Engineer: The target is a NUDIX hydrolase: MKYCSQCSALLTRIIPEGDNRLRDVCPECSTIFYQNPKIVAGTLPVYKTNEGNQVLLCKRAIEPRKGYWTLPAGFMENGESTEQAALRETREEANADVLLEQPISMLSIPHIDQVHLFYLAIMNQPEFSSGEESLDVQLFSEDNIPWDNIAFSTVAKTLRYYFKHQRDEHQLKQCLSGTIELSESLRKLEEQEKLKLSSES

The starting minibinder is: SKEKEFEELIEKFKDNPTLKKFLTLIYLLIKPGNSSRKEVEDDLYLALQYQPGVTQEDINYIVEVVNEFLDEMGYR

The predicted pose of the binder on its target:
């Protein structure tokens, strides 16, 4: 953040009294601007059949990963619960109504200041269609999942967790939780650049 | 060259420190040729999915420049 939203003054980065982190602080009105992680909320919609369960995927219409498959998800808005955000995104991206069950995954991504939260959800009817940002929306059986064309690692981890444990209700209720790390190579580069930037700032 | 275009891309985002830092790291990862295309893409595209203050047109441009540099450097 570059300018104060209260008075338009140029912000300064300082550690306020009683704090331990650099914050953007207005030198004119003394307002402190905190930056917190964003929540991405979505669903893993499941349609149950006699021949096995199918999951709903959305084919991306936009970059990054245009033409790759993902789960319906997006930023949680102020005033929503995580459940409301997951349902809204599922309706917006796939025109699908689902019954939420428990969270199936909650993945922290500290290097981009995000948390990705997916709910297991049940489709009572296989009714869906593309939203504006989806080229296609389809149900996939386990054997037909396009693993080489899954857009993002958080989606792939969530799908693998579901199919690994789909017959184990107790394990599904445990929710996959964890952290998505940068690759080892990027972590080493980030540490080198962090030390360099800290000494130059 | 595609290297120069990538350097200009990083400079374009100088007022977005998080994105500038991340693109600089990606650039430094690509140059030696010791990584894989999958490793670069997995980290990059997760980050680009949701970026505050970045337009879709900018995302399209970043993807184009990064892909062209990867191609020039011989990544598959």
């Amino acid at each position: 953040m570059k300018y104060c939203s209260q008075c338009s003054a140029l912000l300064t980065r300082i550690i306020p009294e009683g704090d331990n982190r650099l914050r953007d602080v207005c030198p004119e009105c003394s307002t402190i601007f905190y930056q917190n992680p964003k929540i991405v909320a979505g669903t893993l919609p499941v349609y149950k059949t006699n021949e096995g369960n199918q999951v709903l995927l959305c084919k991306r219409a936009i970059e990054p990963r245009k033409g790759y498959w993902t789960l319906p998800a997006g930023f949680m808005e102020n005033g929503e619960s995580t459940e409301q955000a997951a349902l809204r995104e599922t309706r917006e991206e796939a025109n699908a109504d689902v019954l939420l069950e428990q969270p199936i995954s909650m993945l922290s991504i500290p290097h981009i200041d995000q948390v990705h939260l997916f709910y297991l959800a049940i489709m009572n009817q296989p009714e869906f269609s593309s939203g504006e940002e989806s080229l296609d929306v389809q149900l996939f059986s386990e054997d037909n999942i396009p693993w080489d064309n899954i857009a993002f690692s958080t989606v792939a981890k969530t799908l693998r967790y579901y199919f690994k444990h789909q017959r184990d209700e107790h394990q599904l209720k445990q929710c996959l939780s964890g952290t998505i790390e940068l690759s080892e190579s990027l972590r080493k580069l980030e540490e080198q650049e962090k030390l360099k930037l800290s000494s130059e700032s | 060259s595609k290297e120069k275009e990538f350097e200009e891309l990083i400079e374009k985002f100088k007022d977005n420190p998080t994105l500038k830092k991340f693109l600089t790291l990606i650039y430094l990862l690509i140059k030696p040729g010791n990584s894989s295309r999958k490793e670069v893409e997995d980290d990059l595209y997760l980050a680009l999915q949701y970026q505050p203050g970045v337009t879709q047109e900018d995302i399209n441009y970043i993807v184009e420049v990064v892909n062209e540099f990867l191609d020039e450097m011989g990544y598959r």

Analyst: Every structure and outcome here is a computed prediction, with no binding measurements behind it.

Engineer: The first step changes the binder's I to E at position 26, L to I at 46, Q to R at 49 and Y to S at 50. What happens?

Analyst: Predicted binding is weaker. The binder's loop residue Y50 lies against target V40, G74, F75 and H116 and hydrogen-bonds to the A73 backbone, whereas the small serine reaches only F75 and Q114. R49 trades contact with target F152 for a positive charge near target R60. Either could outweigh the packing that E26 and I46 add, but the swaps aren't separated.

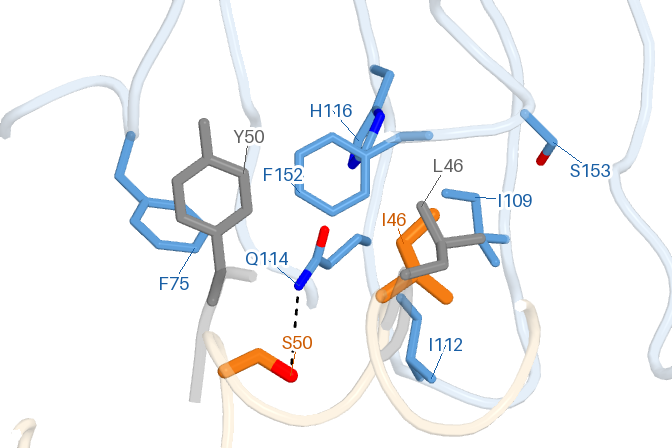
Y to S at position 50 and L to I at 46, old side chains gray and new orange, with target residues including F75, I109 and H116 in blue. Each close-up shows one of several predicted models, with close polar atoms joined by dashes; the text follows the consensus of the predictions, so the two can differ.

Engineer: With the start still our reference, what about L to I at position 25?

Analyst: It weakens predicted binding. This helix 2 residue keeps target L189 and E190 and adds L186, so its own contacts don't explain the drop. Binder K21 now sits near target K194, where repulsion may contribute.

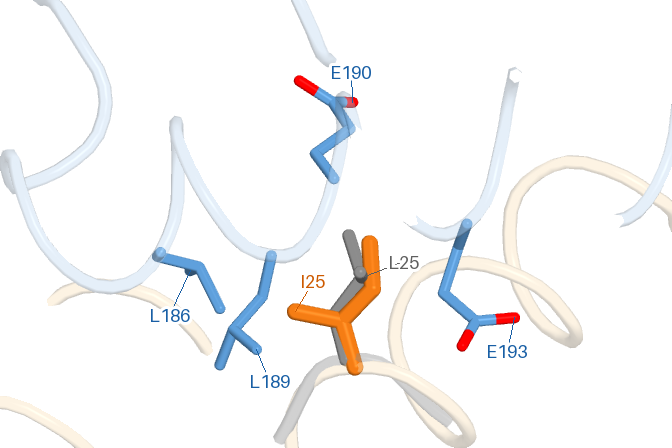
L to I at position 25, beside target L186, L189 and E190.

Engineer: And D to V at position 43?

Analyst: Binding is predicted to weaken. From helix 3, D43 hydrogen-bonds to target S183 and rests against L186. Valine touches target L182 and L186 but cannot make that bond, which seems to matter more than added hydrophobic contact.

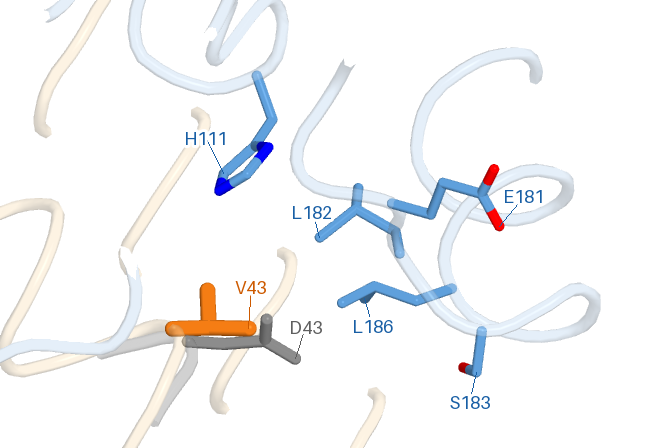
D to V at position 43, with target L182, S183 and L186.

Engineer: What does Q to F at position 56 do?

Analyst: Modelled binding is weaker. Both side chains reach from helix 4 to target I62, but only glutamine can donate a hydrogen bond to the target's E63 backbone. Losing it is the likely cost.

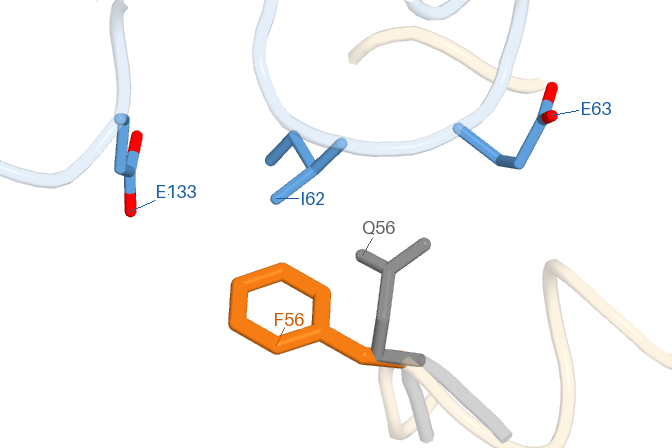
Q to F at position 56, near target I62 and E63.

Engineer: And Q to W at position 56?

Analyst: That also gives weaker predicted binding. The tryptophan cannot be placed reliably, so it is unclear what replaces glutamine's contacts with target I62 and E63.

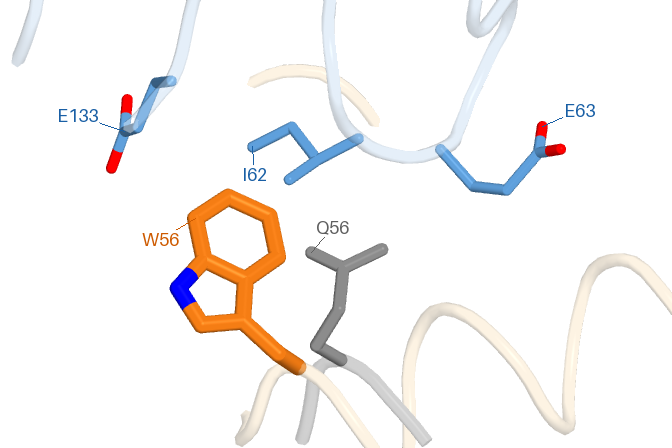
Q to W at position 56, with target I62, E63 and E133.

Engineer: Next come L to Y at position 25, L to F at 28, D to Q at 42 and D to S at 43.

Analyst: Together they weaken predicted binding. Binder positions 25 and 28 both let go of target L189. Q42 exchanges a salt bridge with target R65 for a bond to the S153 backbone, and S43 bonds to target H111 instead of S183. Binder K21 gains a salt bridge to target D113, but the new contacts apparently don't repay the losses.

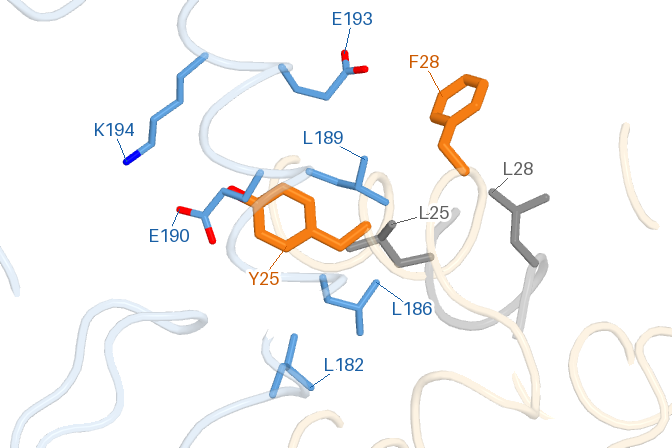
L to Y at position 25 and L to F at 28, with target L189, E190 and E193.

Engineer: How does I to K at position 59 fare?

Analyst: Predicted binding is about the same, so the start remains the reference. Isoleucine in helix 4 leans on target E63, while lysine only grazes it and forms no salt bridge despite the opposite charge. Elsewhere, binder F22 gains contact with target H111, I112 and L182.

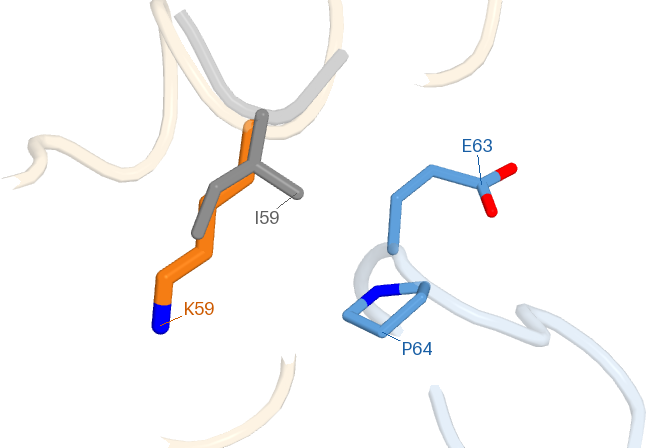
I to K at position 59, beside target E63 and P64.

Engineer: What about F to Q at position 22?

Analyst: Predicted binding is stronger, and this becomes the reference. F22 in helix 2 only brushes target L182. Glutamine lightly touches target H111, L182 and L186, and binder I26 now settles against L186. A flexible polar side chain may let the helix seat better, though such faint contacts leave the reason uncertain.

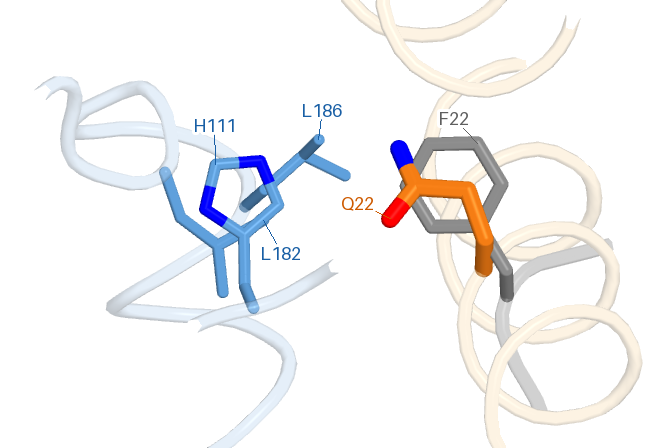
F to Q at position 22, with target H111, L182 and L186.

Engineer: Keeping Q22, what does A to F at position 47 do?

Analyst: It makes predicted binding weaker. The ring extends from helix 3 onto target I112, which alanine hardly reaches, but binder T18 loses its contact with I112 and its hydrogen bond to target D113. The added bulk may displace it.

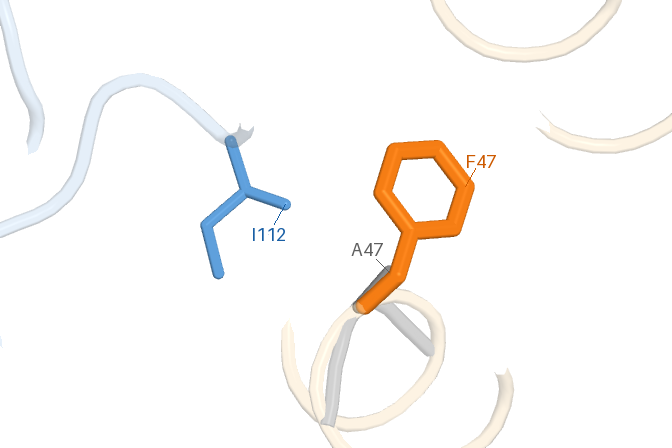
A to F at position 47, beside target I112.

Engineer: And Q to H at position 49?

Analyst: Computed binding is weaker. Histidine keeps glutamine's contact with target F152, but binder L46 comes away from target I109. Perhaps the rigid ring disturbs how helix 3 sits.

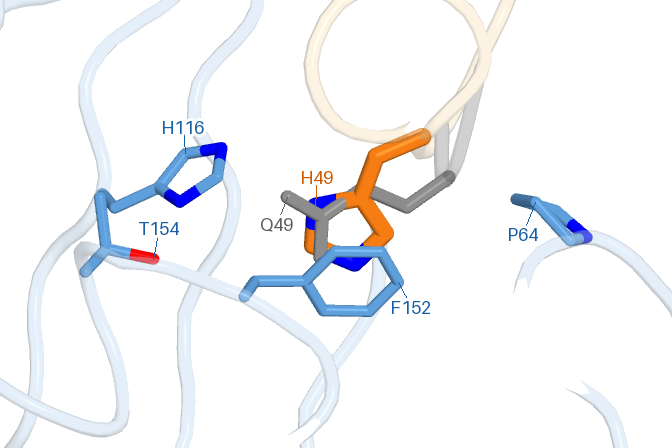
Q to H at position 49, with target P64, F152 and T154.

Engineer: This step combines L to E at position 28, L to M at 29, D to V at 43 and L to D at 46.

Analyst: Predicted binding is far weaker. E28 puts a negative charge beside target E193, M29 loses target L189, and V43 again gives up the bond to target S183. D46 leaves target I109 to hydrogen-bond with S153. The valine is unfavorable alone in an earlier step, and charge repulsion plausibly adds to the damage.

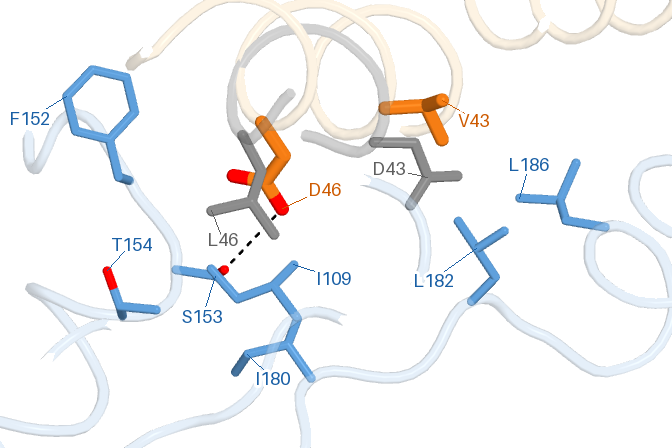
L to D at position 46 and D to V at 43, with target I109, S153 and L186.

Engineer: What about D to P at position 43, Y to Q at 45, Y to L at 50 and Q to D at 56?

Analyst: Binding is expected to be far weaker. None of the new residues has a dependable placement. The old ones hydrogen-bond to target S183, A73, Q114 and E63, and binder Y45 covers target P64 and R65, so much of the interface is at stake. Proline may also distort helix 3.

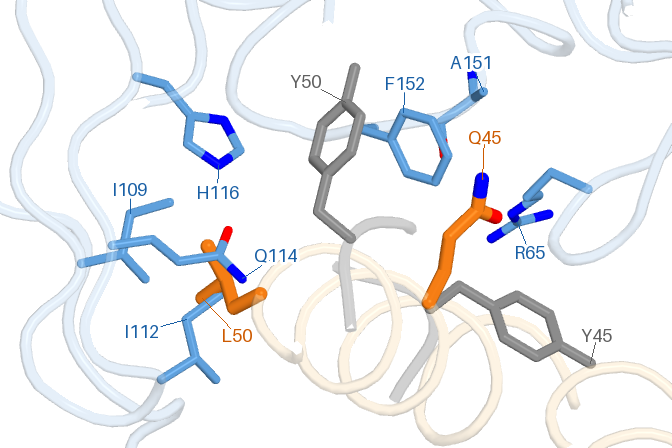
Y to L at position 50 and Y to Q at 45, laid onto the earlier design's pose, with target R65, Q114 and H116.

Engineer: And I to K at position 59, now with Q22 present?

Analyst: This time predicted binding is stronger, and K59 joins the reference. Lysine again only skims target E63, and binder Y50 loses its packing against target A73, so the contacts don't explain the gain. The swap's effect may depend on the surrounding sequence.

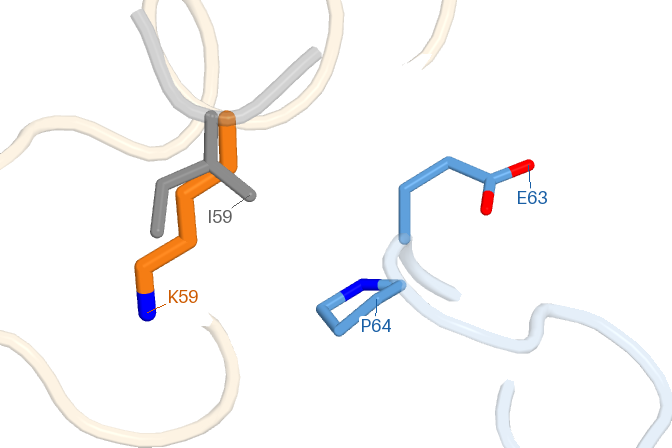
I to K at position 59, with target E63 and P64.

Engineer: Next are T to V at position 18, L to E at 46, Q to V at 49 and E to D at 68.

Analyst: The set strengthens predicted binding and is carried forward. Where leucine touched target I109, E46 lies against F152 and hydrogen-bonds to the backbones and side chains of target S153 and T154. A carboxylate suits those amide and hydroxyl donors. V49 keeps target F152 and adds P64. V18 holds target I112 but loses the bond to D113, and position 68 makes no lasting contact either way. The E46 network is a plausible cause, but no variant isolates it.

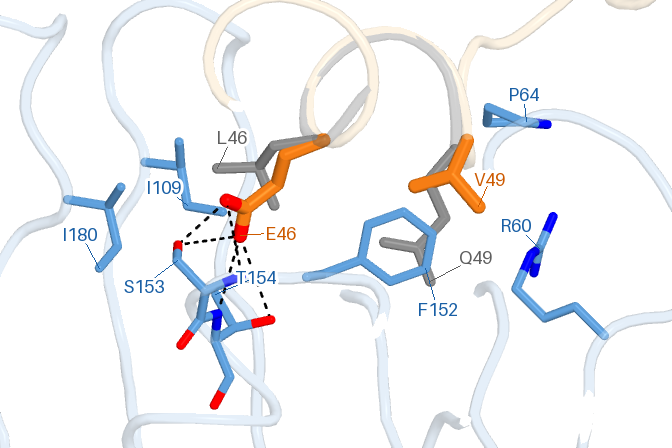
L to E at position 46 and Q to V at 49, with target P64, F152, S153 and T154.

Engineer: What does P to E at position 17 do?

Analyst: Predicted binding is essentially unchanged, and the reference keeps proline. Glutamate in helix 2 forms a salt bridge with target R13, where proline has no stable contact. Competition from water may leave that pairing worth little.

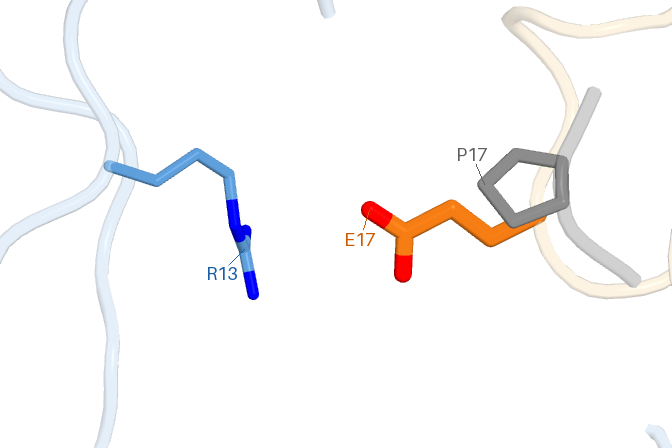
P to E at position 17, with target R13.

Engineer: And D to G at position 43?

Analyst: Weaker binding is predicted. Glycine loses the bond to target S183 and most contact with L186, while binder E41 loses its salt bridge to target R65. As with valine, the missing hydrogen bond is a likely cause, and glycine may also loosen the helix.

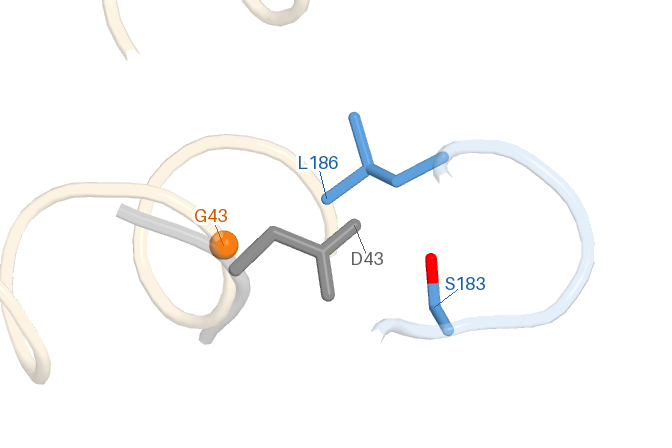
D to G at position 43, beside target S183 and L186.

Engineer: Which design is best overall?

Analyst: The one carrying V18, Q22, E46, V49, K59 and D68, with a confidently modelled interface and far stronger predicted binding than the start: SKEKEFEELIEKFKDNPVLKKQLTLIYLLIKPGNSSRKEVEDDLYEALVYQPGVTQEDKNYIVEVVNDFLDEMGYR

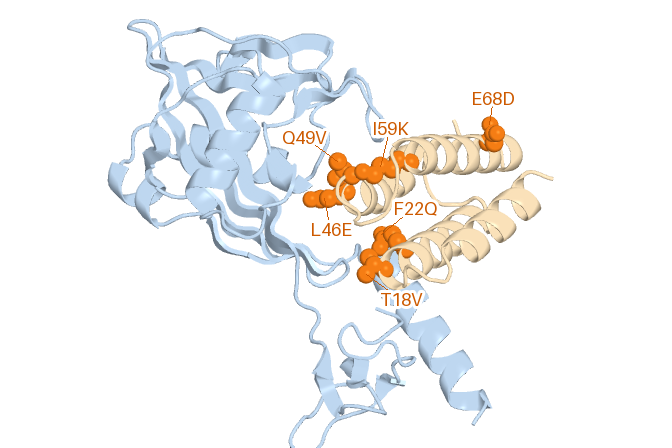
The whole final complex, target pale blue and binder pale orange, with side chains that differ from the start as orange spheres.

Engineer: So what does this target want from a binder?

Analyst: The predictions favor leucines at binder positions 25, 28 and 29 against the target helix bearing L186 and L189, with K21 pairing with target E190. They favor acids along helix 3: E41 and D42 for target R65, D43 for target S183, and probably E46 for target S153 and T154. Binder Y45 and V49 cover target P64, Y50 fills the site at target V40, F75 and H116, and Q56 bonds to the target's E63 backbone. Polar Q22 and, alongside it, K59 help for less clear reasons.

Several of these preferences rest only on contacts or grouped swaps. The predictions argue most directly against removing the hydrogen bonds at 43 and 56, isoleucine at 25, phenylalanine at 47 and histidine at 49, and more tentatively against like charges near target R60 or E193.